# Nanobody substitutions against phosphoribosylglycinamide formyltransferase 1

The target is phosphoribosylglycinamide formyltransferase 1.

Target sequence: MRVVVLFSGGASALKYLLGHDANLHVKYQFVGAFTDAKQVSGIELARQAGISVEVLDYREFVRERRAKFSDPLVRREYFAKAAERIAKWQPDILMHSGFMLIITEPVLSAYKNRILNVHPADLTITDESGRRKYTGMDAVSKAIQAGEKYTRSTIHLVAEEVDGGPIVVLSEPLAVETGVDPKAHQEKMKWVCDGPAYQKALELMADGRVWLDTKTGQVEIR

Starting nanobody, numbered sequentially: QVQLVESGGGLVQAGGSLRLSCAASGFTFDIIQMGWYRQAPGKEREFVAAIILEVDFPYYADSVKGRFTISRDNAKNTVYLQMNSLKPEDTAVYYCAVEGSSKESIPRSYYYWGQGTQVTVSS

A model of the two together, with the target as the first chain:
Amino acid sequence: MRVVVLFSGGASALKYLLGHDANLHVKYQFVGAFTDAKQVSGIELARQAGISVEVLDYREFVRERRAKFSDPLVRREYFAKAAERIAKWQPDILMHSGFMLIITEPVLSAYKNRILNVHPADLTITDESGRRKYTGMDAVSKAIQAGEKYTRSTIHLVAEEVDGGPIVVLSEPLAVETGVDPKAHQEKMKWVCDGPAYQKALELMADGRVWLDTKTGQVEIR
Amino acid sequence: QVQLVESGGGLVQAGGSLRLSCAASGFTFDIIQMGWYRQAPGKEREFVAAIILEVDFPYYADSVKGRFTISRDNAKNTVYLQMNSLKPEDTAVYYCAVEGSSKESIPRSYYYWGQGTQVTVSS
Repeated sequence: MRVVVLFSGGASALKYLLGHDANLHVKYQFVGAFTDAKQVSGIELARQAGISVEVLDYREFVRERRAKFSDPLVRREYFAKAAERIAKWQPDILMHSGFMLIITEPVLSAYKNRILNVHPADLTITDESGRRKYTGMDAVSKAIQAGEKYTRSTIHLVAEEVDGGPIVVLSEPLAVETGVDPKAHQEKMKWVCDGPAYQKALELMADGRVWLDTKTGQVEIR
Repeated sequence: QVQLVESGGGLVQAGGSLRLSCAASGFTFDIIQMGWYRQAPGKEREFVAAIILEVDFPYYADSVKGRFTISRDNAKNTVYLQMNSLKPEDTAVYYCAVEGSSKESIPRSYYYWGQGTQVTVSS
């Protein structure tokens, strides 16, 4: 199974898998790494692991076009170039490891149902209207402030809606200690929740056990 | 059985044009994208252009952007590559490629390749 990792920073999930996943080089391999930021520690991490790196700095890309950061036409042009840079690796899976940009076309459709993200919340917890309660930024802080006794990380497929795609893996829980700093708790989650959840998700996918039920829009593990 | 039928290769002088076509048939899977790769003697196969079928979105290698145009016939599973302002560096065997998605488990995708067509650009 051919994996391309995407990151905007230190790529903590990549770091975990490189150091802990016995399935690496047995069931799957990192065939490439793509980043939207030219001066981040994830670049050297990937290179030291022998992973080919493509850098396409998004802020430079936007600045060269004299556009706003969120300009939808510039974002589509950016992801057209990203798709070209990624295509040479012929990946089975795109894996987000702290990738902060919202994916657009052509990448979104080229890798439909093949883009993984880890979100530092239990996406099975819903509000009174049945919507996912802990989506978006600051999800760990929100869960702690809401009185959650445990937090989990969720591996999900990326869809057009942010944090809205089907759940593949829910991590083991990490207990919330009374008075804990949310940032310190989230840092622990990277090693206790995110990494192990990605290891399990990649194993399931490499073994052909992940199936999308088109009627329910849910993932089934077979 | 999947069949990819390529045509349109040949010999052309620098600055000239060629139009490649590739017809795909016999597939039992969803096609994600159709496109072109090329391989020059002693070099690795490289991406040229592709089109994502669901959203009709073309994308290109930097080396061909603005000179090459990929398009398709909506009524047929046929992709075209219009190659303009050809350079000697464009000399290669051009392979039609189809990426198909299995309907079984994710993330299963498969690449299918044509036999290739020679494009030679003389100086």

All structures and binding effects here are computed, and none has been tested experimentally.

## CDR2 and the CDR3 loop

The binder's Phe57 and Tyr59 both lie against target Pro106, while its Ile106 packs against target Asn113, Leu157, Met205 and Val210. If we can afford only improvements, does Phe57Leu with Tyr59Ile and Ile106Leu qualify?

Prediction: No, binding goes down. Leu57 only grazes the target, Ile59 loses target Glu84, and Leu106 loses Leu157 and Met205. Thinner packing probably explains it.

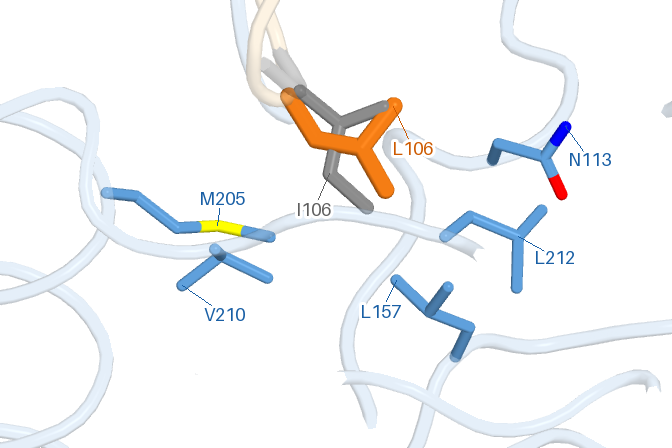
Ile106Leu near target Leu157, Met205 and Val210, with the old side chain gray, the new orange and the target blue. Each close-up shows one of several predicted models, with close polar atoms joined by dashes; some don't hold up in repeat predictions, and the text doesn't count them.

The binder's Glu99 forms a salt bridge with target Arg114, and its Pro107 rests on target Met1, Asp92, Ile93, Arg114 and Met205. Where does Phe57Leu with Glu99Arg and Pro107Gly stand relative to the running best?

Prediction: Ahead, and all three carry forward. The pose shifts, Leu57 meets target Ala83, and Gly107 makes only light contact. Arg99 pairs with target Asp92 and hydrogen-bonds to the backbone of Gln90 and Pro91, which may outweigh having a like charge, Arg114, nearby.

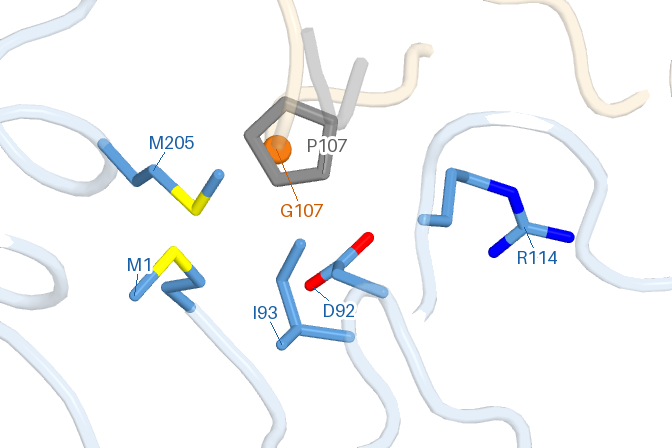
Pro107Gly near target Met1, Asp92 and Ile93.

The binder's Ser105 sits against target Trp211. Is Ser105Arg likely to gain or lose affinity?

Prediction: Likely to gain, so it stays. Arg105 packs against both Trp211 and Gly208, plausibly because its long side chain covers more surface.

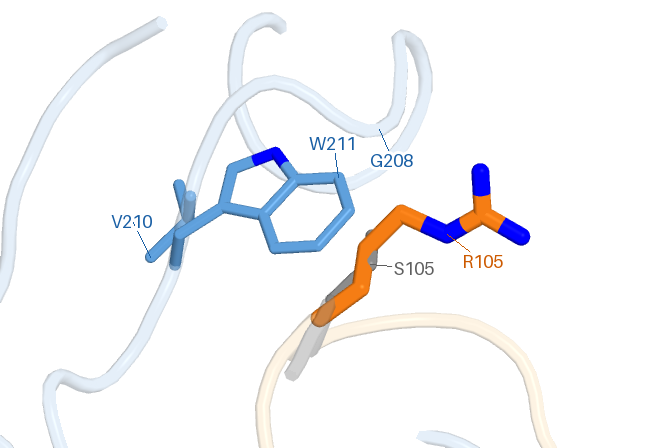
Ser105Arg near target Gly208 and Trp211.

## Position 59 and the edges of CDR3

The binder's Tyr59 covers target Ala83 and Pro106, its Ser102 makes a backbone hydrogen bond to target Arg114, and its Lys103 brushes target Leu212 and Thr214. Does Tyr59Arg with Ser102Thr and Lys103His earn a place in our budget?

Prediction: No, binding falls sharply. Arg59 moves to target Ala87, Lys88 and Gln90, Thr102 holds no stable contact, and His103 remains peripheral. Any of the three could be responsible.

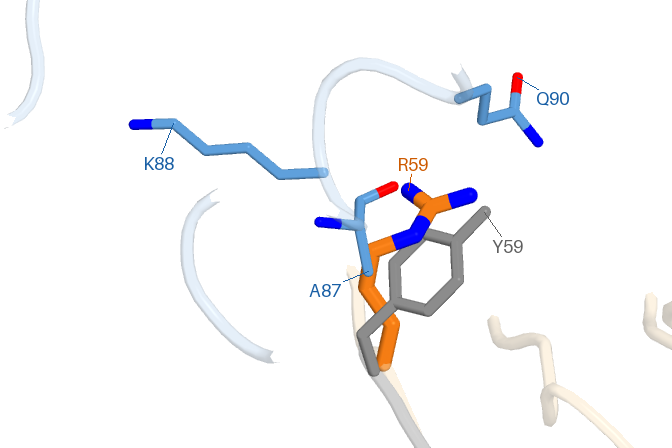
Tyr59Arg near target Ala87, Lys88 and Gln90, with the old binder laid onto the new pose.

Where does Tyr59Arg alone stand, replacing that same ring on target Ala83 and Pro106?

Prediction: Far behind the running best. The pose shifts and Arg59 packs only against target Lys88. This substitution suffices for a large loss, probably because a flexible, charged chain replaces a broad ring poorly.

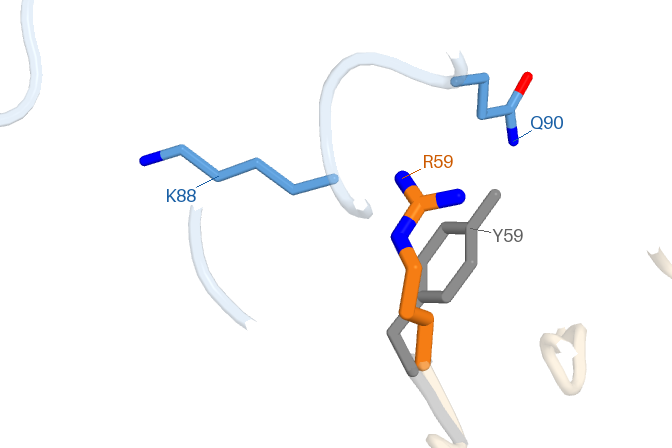
Tyr59Arg near target Lys88 and Gln90, with the old binder laid onto the new pose.

Besides Tyr59, consider binder Ile106, against target Asn113, Val210 and Leu212, and binder Tyr111, against target Gln90 and Pro91. Should Tyr59Asp with Ile106His and Tyr111Trp gain or lose affinity?

Prediction: Likely to lose heavily. The complex cannot be modeled reliably, so the new contacts are unknown. Putting polar groups at two packing positions is a possible cause.

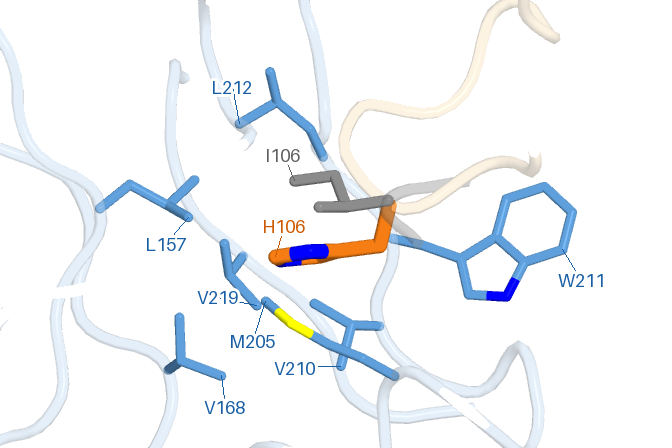
Ile106His near target Leu157, Met205 and Val210, with the variant laid onto the earlier design's pose.

The binder's Glu54 pairs with target Lys112, its Lys103 brushes target Leu212 and Thr214, and its Tyr111 packs on target Gln90 and bonds to Pro91's backbone. Is Glu54Asp with Lys103Arg and Tyr111Arg worth paying for?

Prediction: No, binding goes down. The shorter Asp54 loses the salt bridge, and Arg103 remains marginal. Arg111 hydrogen-bonds to Gln90 but gives up the ring's contacts. Either loss could matter.

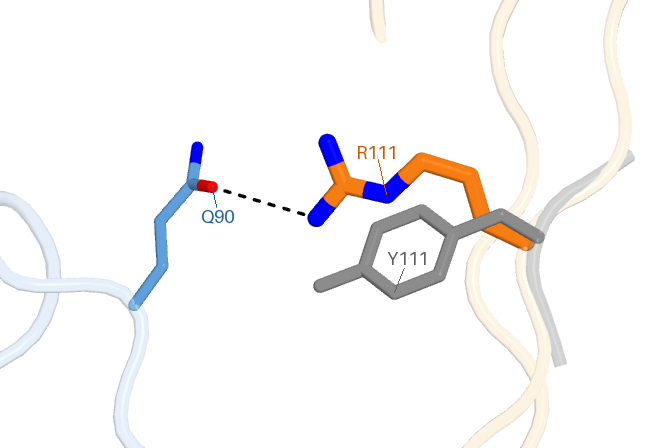
Tyr111Arg near target Gln90, with the old binder laid onto the new pose.

The binder's Ile52 lies on target Ser109 and Ala110, Leu57 on target Glu105 and Pro106, and Tyr111 on target Gln90; its Gly107 skims target Met1, Asp92 and Ile93. Where do Ile52Gln, Leu57Arg, Gly107Leu and Tyr111Asn together leave us?

Prediction: Far behind the running best. No dependable pose emerges. Lost nonpolar packing or crowding at position 107 might contribute, but we cannot separate them.

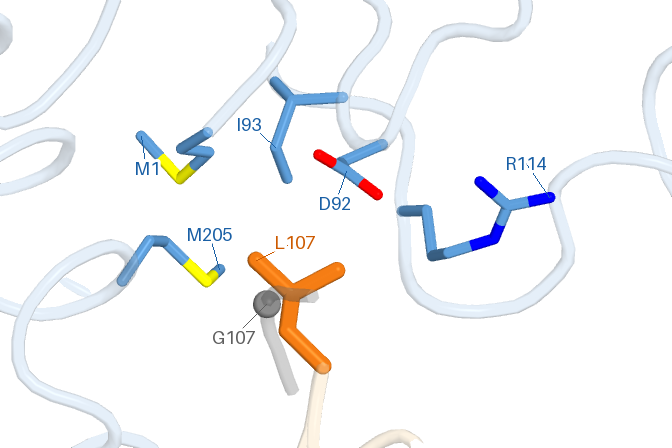
Gly107Leu near target Met1, Asp92, Ile93, Arg114 and Met205.

## CDR1 and the middle of CDR3

The binder's Ile32 and Gln33 graze target Ala110, its Ser102 bonds through its backbone to target Arg114, and its Arg108 grazes target Asp92. Will Ile32Leu, Gln33Asp, Ser102Glu and Arg108Pro together raise or lower affinity?

Prediction: Likely to raise it, and all four carry forward. Leu32, Asp33 and Glu102 touch the target only lightly, while Pro108 packs against target Met1 and Ala206. Proline may suit this nonpolar patch and stiffen the loop, though its contribution is not isolated. Binder Tyr59 also gains a hydrogen bond to target Gln90.

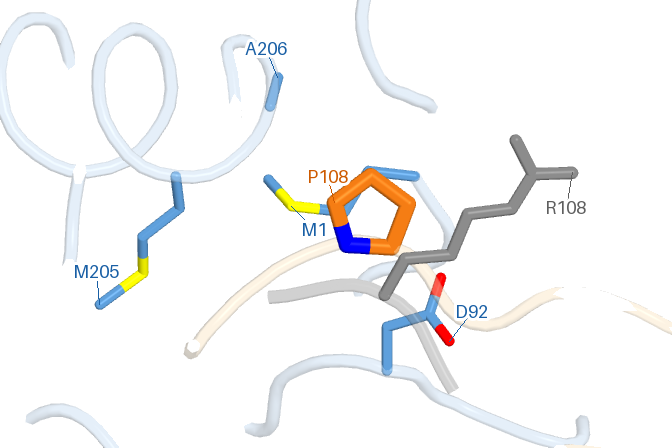
Arg108Pro near target Met1, Asp92 and Ala206.

The binder's Glu104 hydrogen-bonds to target Leu212 and Thr214, close to the like-charged Asp213. Its Gly107 bonds through its backbone to target Arg114, and its Pro108 covers target Met1 and Ala206. Does Glu104Lys with Gly107Gln and Pro108Trp make our budget?

Prediction: No, binding drops. Lys104 trades target Thr214 for Trp211, while Gln107 and Trp108 keep the earlier contacts and add target Gly208. The contacts do not clearly explain the decline.

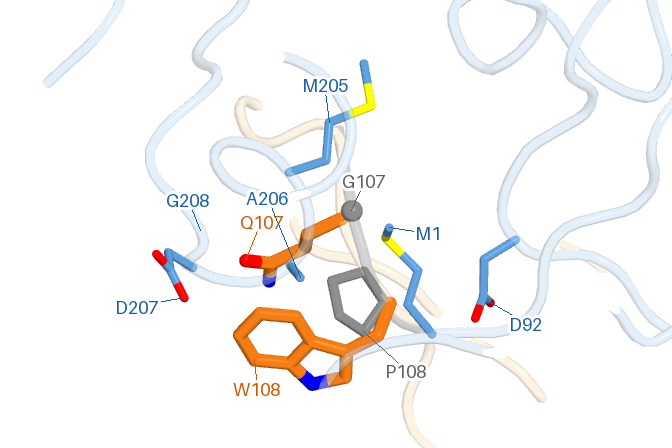
Pro108Trp and Gly107Gln near target Met1, Ala206 and Gly208.

Keep Glu104 and Pro108 in view, and add binder Arg105, on target Gly208 and Trp211. Where does Glu104Gly with Arg105Gln and Pro108Arg stand?

Prediction: About level with the running best, which stays. Gly104 keeps the backbone bond to target Leu212. Gln105 still packs on Trp211, and Gln105 and Arg108 bond to the target backbone at Gly208 and Ala206 respectively, perhaps offsetting lost contacts with Thr214 and Arg114.

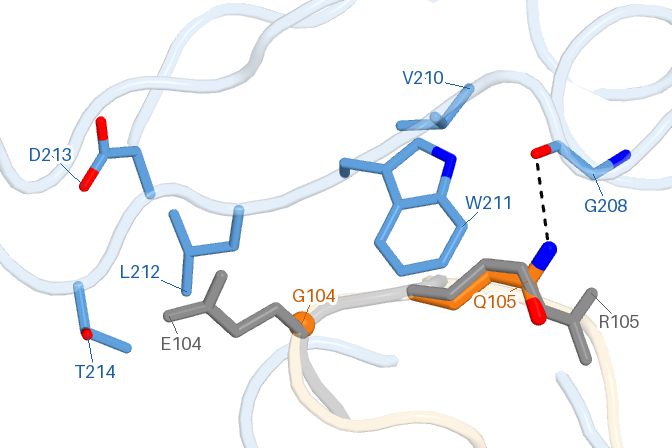
Glu104Gly and Arg105Gln near target Gly208, Trp211, Leu212 and Thr214.

## Around target Gln90 and Leu212

The binder's Asp33 brushes target Gln90, its Glu54 rests on target Ser109, and its Tyr59 now covers target Ala87, Lys88 and Gln90. Its Arg99 engages target Gln90, Pro91 and Asp92. Should Asp33Ile, Glu54Gln, Tyr59Leu and Arg99Lys together gain or lose affinity?

Prediction: Likely to lose a great deal. Ile33 has no lasting contact, Gln54 only skims Ser109, and Leu59 packs only on target Glu84. Lys99 keeps just the Pro91 bond. The network around Gln90 unravels, which probably accounts for much of the loss.

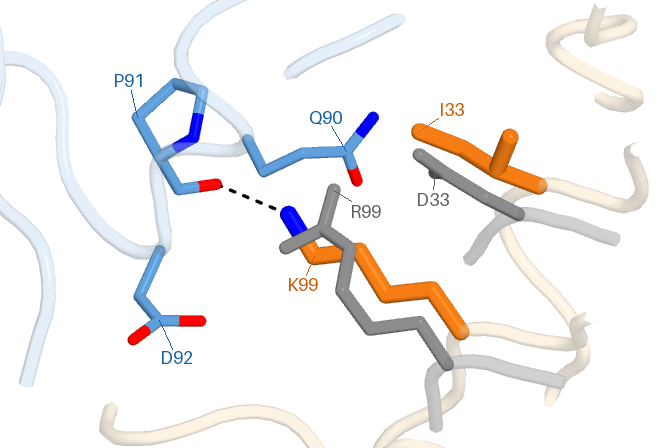
Arg99Lys and Asp33Ile near target Gln90, Pro91 and Asp92.

Would Arg99Met alone, replacing the binder's link to target Gln90, Pro91 and Asp92, justify the expense?

Prediction: No, binding goes down. The pose shifts and Met99 packs against target Arg114, without the salt bridge or hydrogen bonds. This site apparently favors arginine's combination of positive charge and several hydrogen-bond donors.

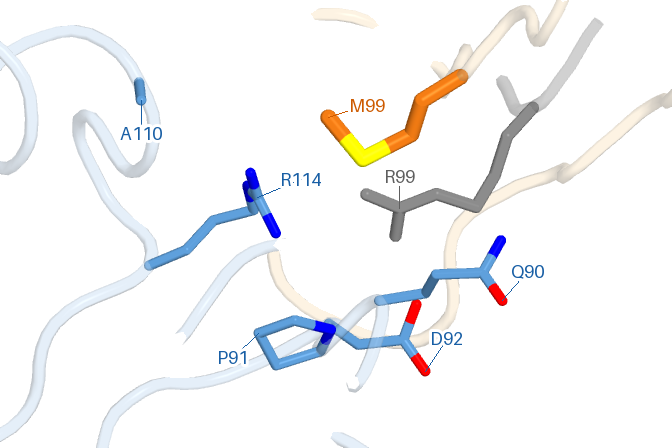
Arg99Met near target Gln90, Pro91, Asp92 and Arg114.

The binder's Glu54 rests on target Ser109, its Lys103 grazes target Trp211, and its Glu104 bonds to target Leu212 and Thr214. Where does Glu54Ala with Lys103Pro and Glu104Gly stand?

Prediction: About level, so the running best stays. Ala54 and Pro103 make faint contact, and Gly104 again preserves the Leu212 backbone bond. The replaced side chains seem to contribute little overall.

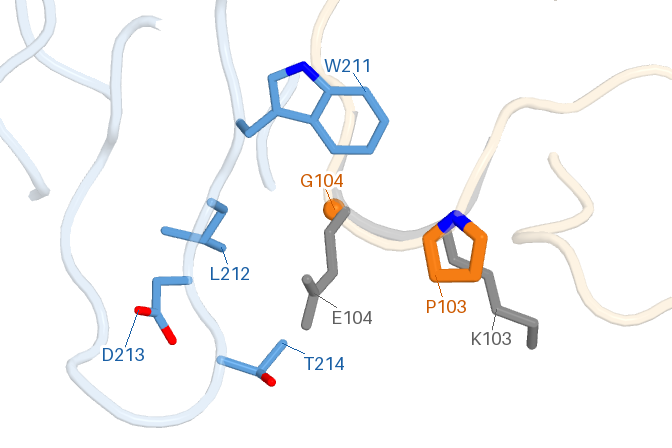
Glu104Gly and Lys103Pro near target Trp211, Leu212 and Thr214.

## What this target wants

The best design carries Ile32Leu, Gln33Asp, Phe57Leu, Glu99Arg, Ser102Glu, Ser105Arg, Pro107Gly and Arg108Pro. It is predicted to bind far better than the start, with a confidently modeled interface.

Final sequence: QVQLVESGGGLVQAGGSLRLSCAASGFTFDILDMGWYRQAPGKEREFVAAIILEVDLPYYADSVKGRFTISRDNAKNTVYLQMNSLKPEDTAVYYCAVRGSEKERIGPSYYYWGQGTQVTVSS

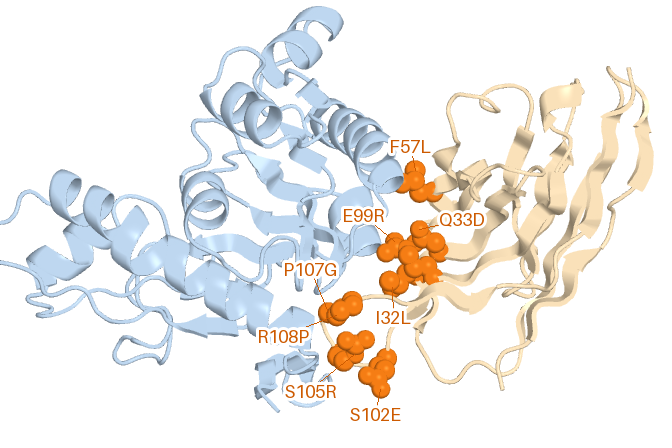
The final complex, with the target pale blue, the binder pale orange and side chains that differ from the start as orange spheres.

The predictions favor a binder that surrounds target Gln90 with tyrosines at 37, 59 and 111, and uses Arg99 to reach the neighboring backbone and Asp92. In CDR3, they favor a long side chain at 105 against target Trp211 and isoleucine at 106 against target Leu157, Met205 and Val210, supported by backbone bonds to Val210 and Leu212. Gly107 and Pro108 also appear suitable, though neither was tested alone.

Binder positions 54, 103 and 104 look more tolerant. The clearest things to avoid are arginine at 59 and methionine at 99. Evidence from combined substitutions also argues against other replacements of Tyr59, changes to Ile106 or Tyr111, and bulk at 107.